Mutating an antibody Fv against ZapA

The target was the cell division protein ZapA from an Acidobacteriota bacterium, possibly a single domain of it.

Target sequence: MDNHSHAVNVKIYNHSYSIRANDGNAERAQRLADLVDQRMREIAVGALTSDTLKIAILAALHIADELDKANSRYDELNQQIASKSSELAEMLDQAIKTAK

Starting Fv: VH: QVQLVQSGAEVKKPGSSVKVSCKASGYTFSSYFIHWVRQAPGQGLEWMGWILPLLDVPQYNEKFKGRVTITADKSTSTAYMELSSLRSEDTAVYYCARGFTTFDYWGQGTTVTVSS VL: DIQMTQSPSSLSASVGDRVTITCKASQNIKGNLAWYQQKPGKAPKSLISSASILQSGVPSRFSGSGSGTDFTLTISSLQPEDFATYFCQQDRKYPFTFGQGTKVEIK

The predicted pose of the binder on its target:
């Protein structure tokens, strides 16, 4: 059957899937699939189960944890930037007053 | 009020097994990973493995795979760690700990002494 | 396995001192590092997760920094209750591993 859609073939935990990709997104889709595959294989190394659904759930939990950690680090960095900006503004204001 | 209460100290002979319990309270037991971490006298910490009770799936540090069994009983909110074929170098304090990848609550520890 | 190396192994300090403990990973662990405090005969206590996120109830004199392979725990003004052993832990890759510990003693 001819398929006129632009499809990306990815392999996740020994299974192949066809995922439709818009222009410029094929490389990204492959990279995300590789991330999921890698996490599932890392979980599977030490786990005593062949249940692929359980392995996928555990992999999803670890990916979600890393996302949450990244968001938390982002929020802390934003707070530090805001604090340093205020400190710099105060230092500059004081320097201007002294130069007069 | 998250609590992890472990079973009492044990003295074991080489070649035997030990099973340590960890009773959880103050949270939804099935939804959190329980880890087992041990500490030999005067030494650092060593991660042994975890279980997610909801899925009943354990994962083990390869160092202990084949000798360690981690289980959970959701009806009693209790996790267990059994270490078999004990050796003198297995003498340690064994901790259970709650957390996903880092450990926010710890049990009080269970001293296991392996001696002839 | 990812090896975690702490420096120094022990240190002596006075109340009020600024104390710095370092932890080095054998490979890139991004920000996946936690710090624990342990007093003799007690279970470890969580201080910091994700390299820099202070845990609930931990005094603000504790701070963490770093990413990649090099990480630092800082106590800005050491208090009597801070004399303990401190451990780092990586949570990037199984098996999770700990540094060998840094004992902070009163001078």
């Amino acid at each position: 059957m001819d398929n006129h859609s632009h499809a990306v073939n990815v392999k996740i935990y020994n299974h192949s899937y066809s995922i439709r990709a818009n222009d410029g997104n094929a490389e990204r889709a492959q990279r995300l699939a590789d991330l999921v595959d890698q996490r599932m294989r890392e979980i599977a190394v030490g786990a005593l189960t062949s249940d692929t659904l359980k392995i996928a759930i555990l992999a999803a939990l670890h990916i979600a944890d890393e996302l949450d950690k990244a968001n938390s680090r982002y929020d802390e960095l934003n707070q530090q930037i805001a604090s340093k900006s205020s400190e710099l503004a105060e230092m500059l204001d004081q320097a201007i007053k002294t130069a007069k | 009020q998250v609590q992890l209460v472990q079973s009492g100290a044990e003295v074991k002979k080489p070649g035997s097994s030990v099973k340590v319990s960890c009773k959880a309270s103050g949270y939804t037991f099935s939804s959190y990973f329980i880890h087992w971490v041990r500490q030999a006298p005067g030494q650092g910490l060593e991660w042994m493995g975890w279980i997610l009770p909801l899925l009943d799936v354990p994962q083990y540090n390869e160092k202990f795979k084949g000798r360690v069994t981690i289980t959970a009983d959701k009806s009693t909110s209790t996790a267990y760690m059994e270490l078999s074929s004990l050796r003198s170098e297995d003498t340690a304090v064994y901790y259970c700990a709650r957390g996903f990848t880092t450990f926010d609550y710890w049990g009080q520890g269970t001293t296991v002494t392996v001696s002839s | 396995d990812i090896q975690m190396t702490q420096s120094p192994s022990s240190l002596s300090a006075s109340v009020g001192d600024r104390v710095t403990i370092t932890c080095k990973a054998s490979q890139n662990i991004k920000g996946n590092l936690a710090w624990y405090q342990q007093k003799p005969g007690k279970a470890p206590k969580s201080l910091i997760s994700s390299a820099s996120i202070l845990q609930s109830g931990v005094p603000s004199r504790f701070s963490g920094s770093g990413s990649g392979t090099d990480f630092t725990l800082t106590i800005s003004s050491l208090q009597p209750e801070d004399f303990a052993t401190y451990f780092c832990q990586q949570d990037r890759k199984y098996p999770f591993t700990f540094g060998q510990g840094t004992k902070v003693e009163i001078k």

The site was mostly helical, running from a loop around Leu48, past the hydrophobic Ile57, Leu58 and Leu61, to a polar stretch beginning at His62. Numbering is sequential along each chain. Antibody residues are marked VH or VL, and unmarked residues belong to ZapA. All structures and binding effects here are model predictions, and experiments might show otherwise. Each step mutated the template, meaning the best design up to that point, and was compared with it.

Step 1. Our calculations indicated that VL R92H/Y94N strongly disfavored complex formation. In the template's CDR-L3, VL Arg92 formed a salt bridge with Glu66, while VL Tyr94 lay against His62 and hydrogen-bonded to it. The variant could not be placed reliably on ZapA. Losing the charge, the aromatic ring or both may have been responsible.

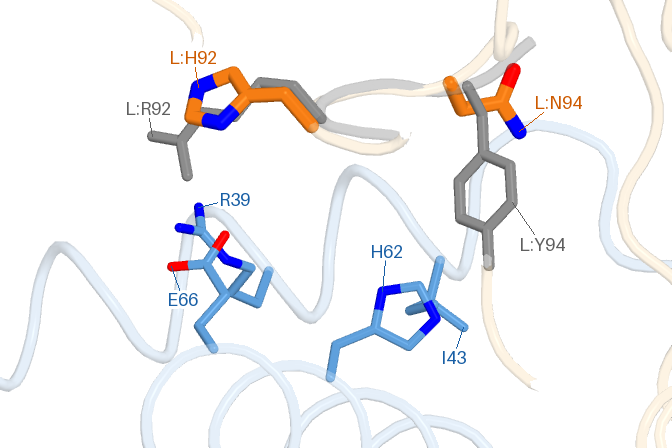
VL R92H/Y94N near Arg39, Ile43, His62 and Glu66, with old side chains in gray, new ones in orange and target residues in blue. These views use one predicted model apiece and draw its polar contacts as dashes; the text follows the consensus of the predictions, so the two can differ.

Step 2. On a quick pass, VH L54E/T101S seemed binding-neutral in the model. VH position 54, in CDR-H2, had no lasting contact as either leucine or glutamate. In CDR-H3, VH Ser101 kept the threonine's hydrogen bond to Lys69, suggesting that the methyl group was dispensable. The VL Gly66 backbone gained a hydrogen bond to Arg73, without evident benefit. The template stayed.

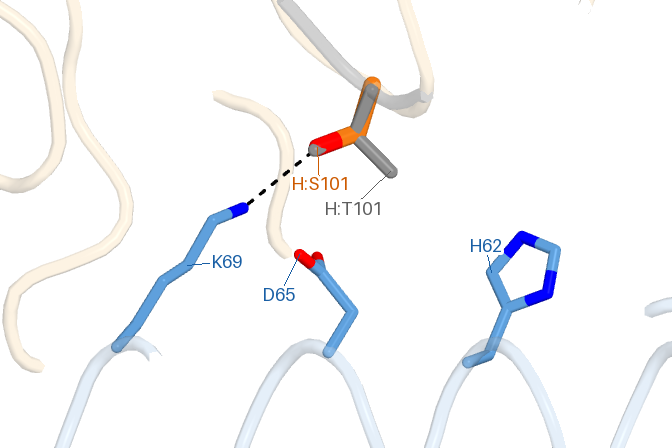
VH T101S with His62, Asp65 and Lys69.

Step 3. Upon VH T101S with VL I53R, the complex was predicted to form about as readily. VH Ser101 again held Lys69. In CDR-L2, VL Ile53 had only grazed Glu76, and the arginine found no steady partner, so little was lost or gained. Neither mutation was kept.

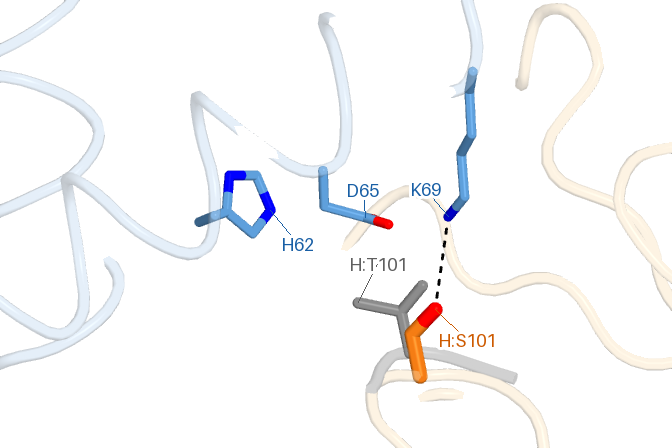
VH T101S shown against His62, Asp65 and Lys69.

Step 4. Our calculations indicated that VL G31L/Y94F disfavored complex formation, and they yielded no dependable binding geometry. Phenylalanine preserved the ring of VL Tyr94 but lacked the hydroxyl that could hydrogen-bond to His62. VL Gly31, in CDR-L1, had no stable contact, though a leucine there might have crowded or reshaped the loop. The pair was dropped.

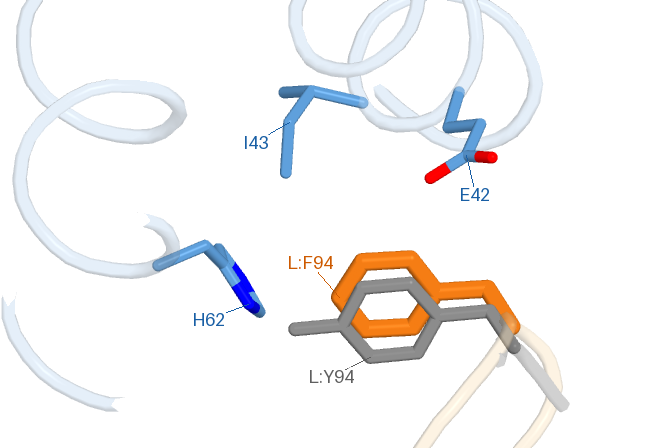
VL Y94F with Glu42, Ile43 and His62.

Step 5. At first pass, VH F33R with VL Y94P looked harmful to predicted binding. VH Phe33, in CDR-H1, had rested on Leu58, a nonpolar partner poorly suited to a charged arginine. Proline at VL 94 offered His62 neither an aromatic ring nor a hydroxyl. The variant's placement was too uncertain to separate these explanations, and the template was unchanged.

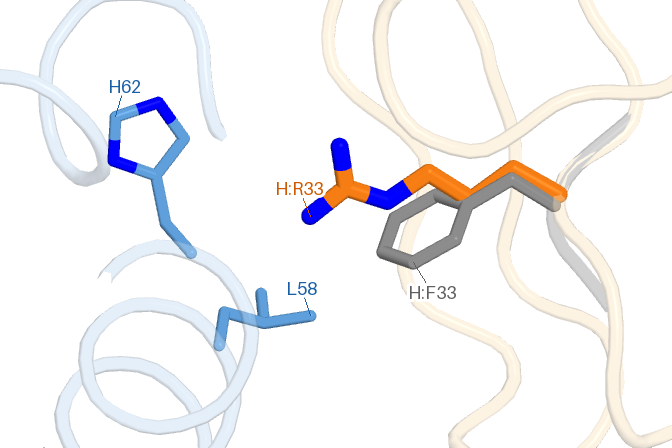
VH F33R with Leu58 and His62.

Step 6. Upon VH F100M with VL S52F, the modelled complex formed more readily. In CDR-H3, VH Met100 covered Leu61, His62 and Asp65, as the phenylalanine had. In CDR-L2, VL Ser52 had merely brushed Glu76, whereas VL Phe52 lay against both Arg73 and Glu76, whose long side chains can offer a ring some nonpolar surface. VH Phe33 also reached His62, and VH Leu52 met Leu58. The added coverage plausibly helped, as may the flexibility of methionine. This became the template.

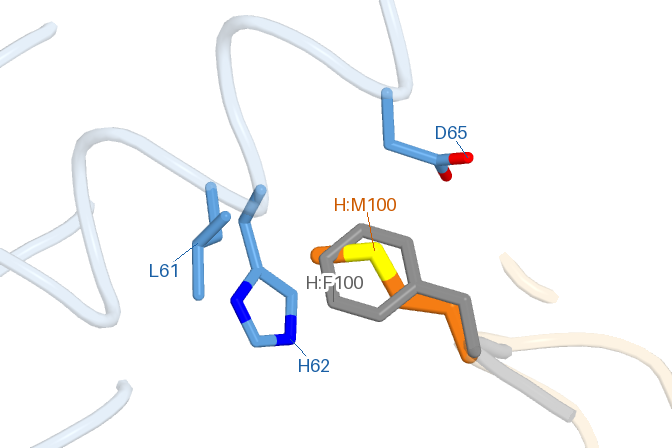
VH F100M with Leu61, His62 and Asp65.

Step 7. Our calculations indicated that VH P58L with VL G31D disfavored complex formation. VH Leu58, in CDR-H2, retained the proline's backbone hydrogen bond and packing with Leu48. VL Asp31 made a salt bridge to Arg73, replacing the glycine's backbone hydrogen bond. Elsewhere, contacts broke between VH Phe33 and His62, VH Leu52 and Leu58, and VH Gln59 and the Glu42 backbone. Giving up a proline and a glycine may have shifted the loops. Both mutations were discarded.

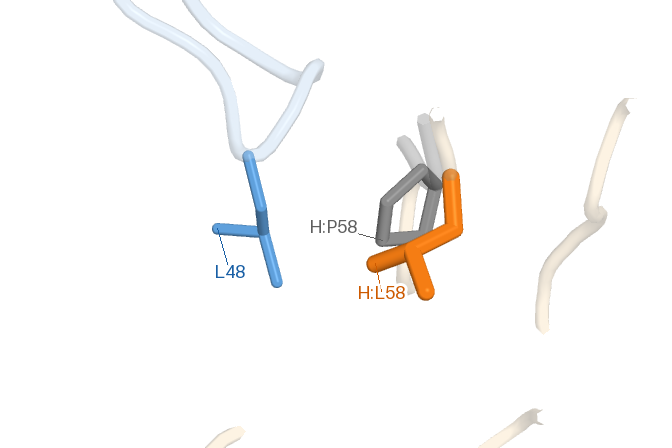
VH P58L with the target's Leu48.

Step 8. A quick computational pass on VL S50N/I53R suggested that it helped binding. VL Ser50, in CDR-L2, had simply touched Arg73. VL Asn50, whose amide can both donate and accept hydrogen bonds, bonded to Arg73 and the Lys69 backbone while nestling against both residues. VL Arg53 traded the isoleucine's contact with Glu76 for a hydrogen bond to Ser72. The salt bridge from VL Arg92 to Glu66 reappeared, though VH Leu52 and VH Pro58 lost packing. Step 3 hinted that the asparagine mattered more, but it was not tested alone. Both were carried forward.

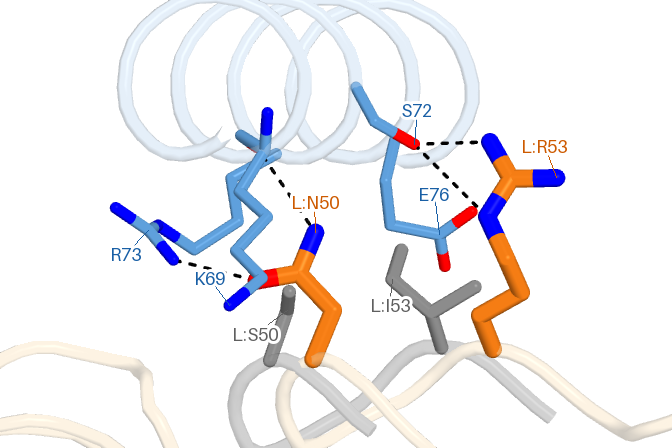
VL S50N/I53R with Lys69, Ser72, Arg73 and Glu76.

Step 9. Upon VH L52Y/Q59L, both in CDR-H2, the complex was computed to form more readily. VH Leu52 had scarcely reached Leu58 and Leu61, and the larger tyrosine settled onto both. VH Leu59 gave up the glutamine's hydrogen bonds to the backbone of Glu42, Ile43 and Val45, but added Ile43 to its packing against Gly46 and Ala47. VH Lys65 now bonded to the Val45 backbone and VH Pro58 regained its packing with Leu48, while VH Phe33 left His62 and VH Glu62 left Val45 and Gly46. Fuller nonpolar burial probably outweighed the losses. This became the template.

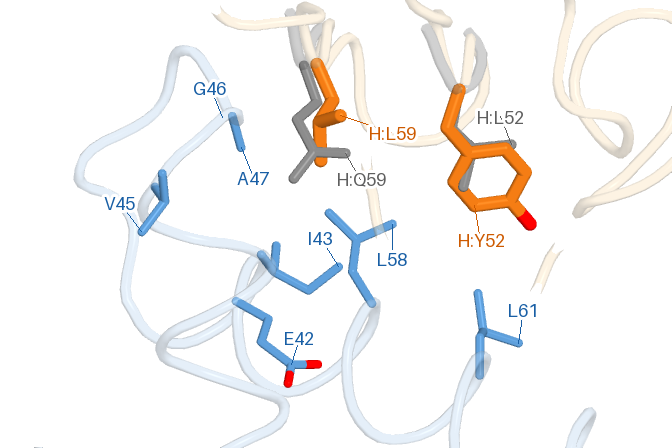
VH L52Y/Q59L with Glu42, Ile43, Val45, Gly46, Ala47, Leu58 and Leu61.

Step 10. Our calculations indicated that VH L59Y with VL D91N was roughly neutral toward complex formation. VH Tyr59 kept the leucine's packing and added a hydrogen bond to the Glu42 backbone. In CDR-L3, VL Asp91 had formed a salt bridge with Lys69 while sitting near the like-charged Asp65. VL Asn91 hydrogen-bonded to Lys69 instead, as did VL Asn32. The lost attraction and relieved repulsion may have cancelled. The template stayed.

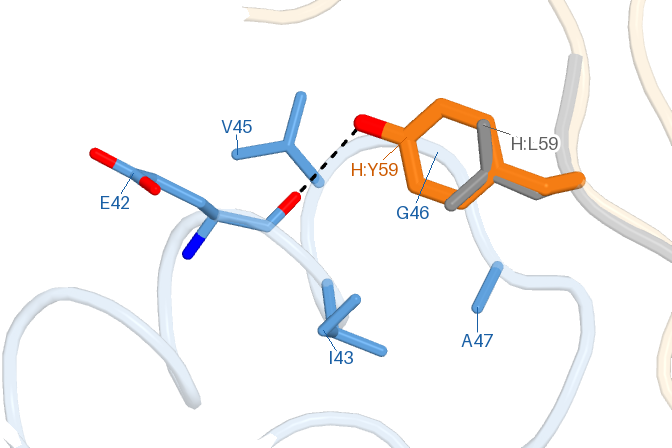
VH L59Y with Glu42, Ile43, Val45, Gly46 and Ala47.

Step 11. On a quick pass, VH P58E with VL N50D seemed to hurt modelled binding. VH Glu58 preserved the proline's contacts with Leu48, although VH Tyr52 slipped off Leu58. VL Asp50 still touched Lys69 but lost the hydrogen bond to its backbone and all contact with Arg73. A carboxylate cannot donate to a backbone carbonyl as an amide can, and no salt bridge compensated. The pair was not kept.

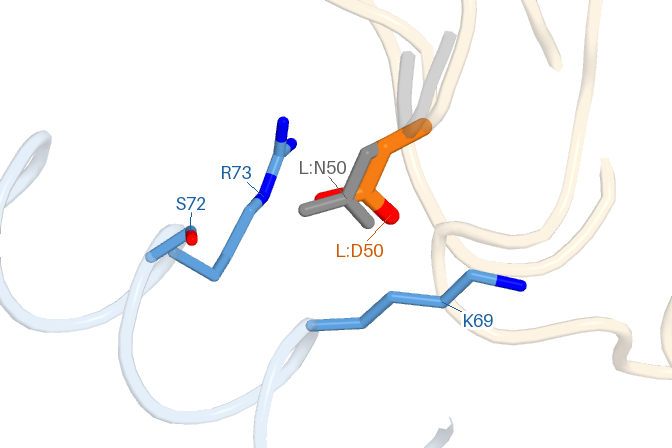
VL N50D with Lys69, Ser72 and Arg73.

Step 12. Upon VL R53H/R92K, the predicted complex formed about as readily. VL His53 lost the arginine's hydrogen bond to Ser72. VL Lys92 remained near the like-charged Arg39 but no longer paired with Glu66. VL Asn32 gained a hydrogen bond to Lys69 as VH Thr101 lost its own. Neither arginine appeared essential, perhaps because exposed polar contacts compete with water. The template was retained.

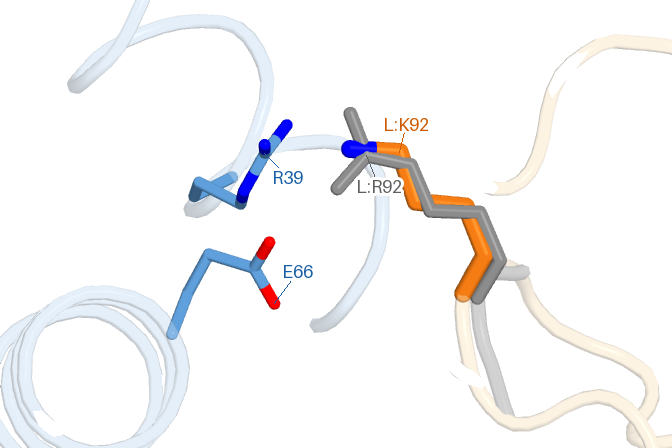
VL R92K with Arg39 and Glu66.

Step 13. Our calculations indicated that VL G31E/Y94R disfavored complex formation. VL Glu31 formed a salt bridge with Arg73, which the glycine had only skimmed, but VL Asn50 lost its hydrogen bond to that arginine. VL Arg94 gave up the tyrosine's hold on His62 and made only glancing contact with it, Glu42 and Ile43. VH Leu59 left Ile43 and VH Lys65 left Val45. New contacts from VL Arg53 to Asp68 and VH Phe33 to His62 apparently did not compensate, and the variant was dropped.

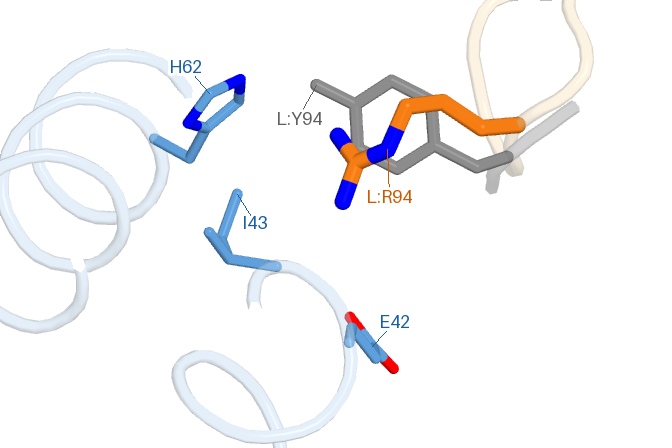
VL Y94R with Glu42, Ile43 and His62.

Step 14. At first pass, VH L59I with VL F52N appeared to hurt predicted binding badly. VH Ile59 touched the same residues as the leucine, yet neighboring VH Pro58 lost both its backbone hydrogen bond and its packing with Leu48, possibly because the beta-branched side chain displaced the loop. VL Asn52 exchanged the ring's broad contact with Ser72, Arg73 and Glu76 for a hydrogen bond to Glu76, and VL Asn50 no longer rested against Arg73. Both ends of the interface had loosened, and the template stayed.

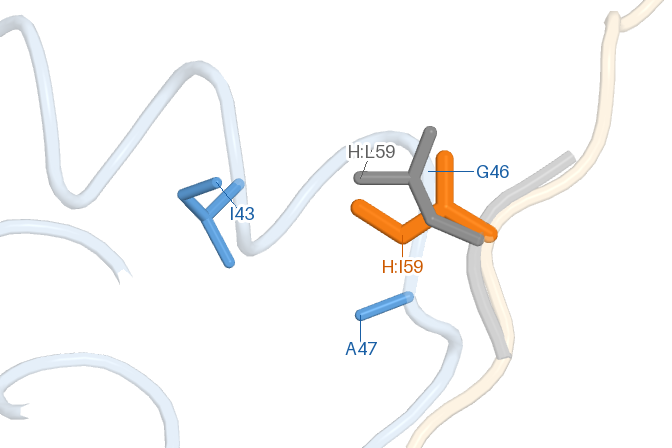
VH L59I with Ile43, Gly46 and Ala47.

Step 15. Upon VH V57A with VL D91K, the complex was predicted to form far less readily, with no trustworthy docked arrangement. VH Val57, in CDR-H2, had sat among Thr49, Lys54 and Leu58, where alanine would probably leave a gap. VL Lys91 reversed the charge that had paired with Lys69, a harsher change than the asparagine of step 10. Either could explain the result, and neither was kept.

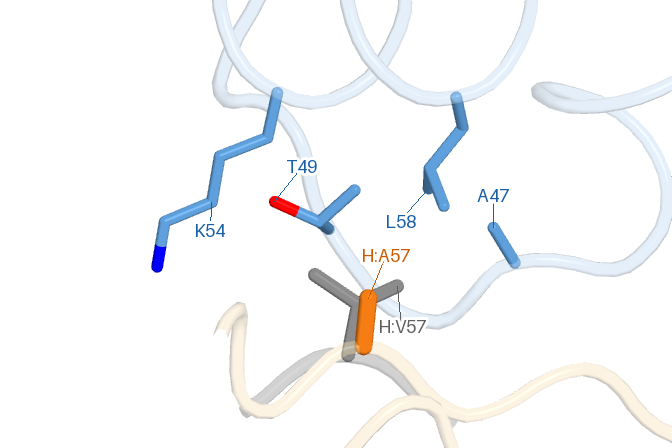
VH V57A laid onto the template's pose, with Ala47, Thr49, Lys54 and Leu58.

Step 16. Our calculations indicated that VH L55S with VL N50E strongly disfavored complex formation. VH Ser55, in CDR-H2, kept the backbone hydrogen bond to Lys54 but lost the leucine's hydrophobic contact with Ile57 and Leu58. VL Glu50, like the aspartate in step 11, touched only Lys69 and lacked the asparagine's hydrogen bonds. Both losses likely contributed, and the pair was discarded.

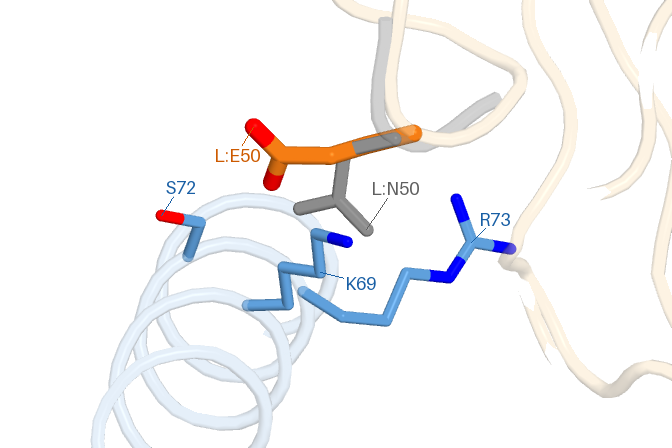
VL N50E with Lys69, Ser72 and Arg73.

The best design came from step 9 and carried VH L52Y/Q59L/F100M and VL S50N/S52F/I53R. It was predicted to bind far better than the starting Fv, with moderate confidence in the modelled interface.

Final Fv: VH: QVQLVQSGAEVKKPGSSVKVSCKASGYTFSSYFIHWVRQAPGQGLEWMGWIYPLLDVPLYNEKFKGRVTITADKSTSTAYMELSSLRSEDTAVYYCARGMTTFDYWGQGTTVTVSS VL: DIQMTQSPSSLSASVGDRVTITCKASQNIKGNLAWYQQKPGKAPKSLISNAFRLQSGVPSRFSGSGSGTDFTLTISSLQPEDFATYFCQQDRKYPFTFGQGTKVEIK

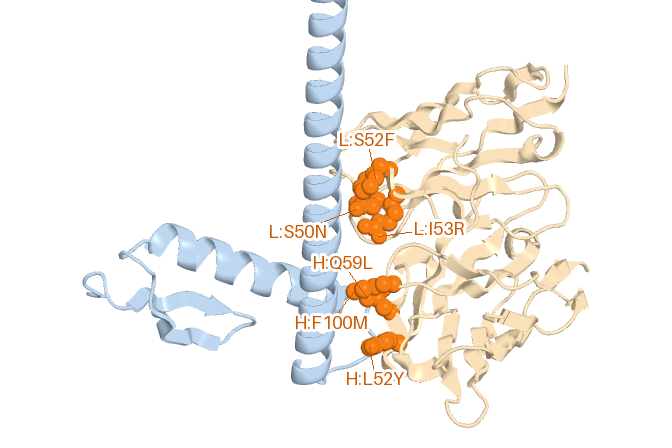
The whole final complex, with ZapA in pale blue, the Fv in pale orange and side chains that differ from the start as orange spheres.

Because mutations came in pairs, preferences at single positions remained inferences. The predictions favored substantial nonpolar or aromatic side chains over Ile57, Leu58 and Leu61, supplied by VH Phe33, Trp50, Tyr52, Leu55, Val57 and Met100. Beside the target's loop they favored leucine or tyrosine at VH 59, with VH Pro58 and VH Tyr60 making backbone hydrogen bonds to Leu48 and Gly46. Along the polar stretch they favored VL Tyr94 at His62, aspartate or asparagine at VL 91 facing Lys69, a neutral amide at VL 50 between Lys69 and Arg73, and an aromatic ring at VL 52. VH 54, VH 101 and VL 53 tolerated the changes tried, and VL 92 accepted lysine.

The predictions argued against small or charged replacements over the hydrophobic patch, isoleucine at VH 59, lysine at VL 91, acids at VL 50, and replacing VL Tyr94, VL Phe52, VL Gly31 or VH Pro58. Overall, they favored close packing and well-placed hydrogen bonds over extra salt bridges to Arg73.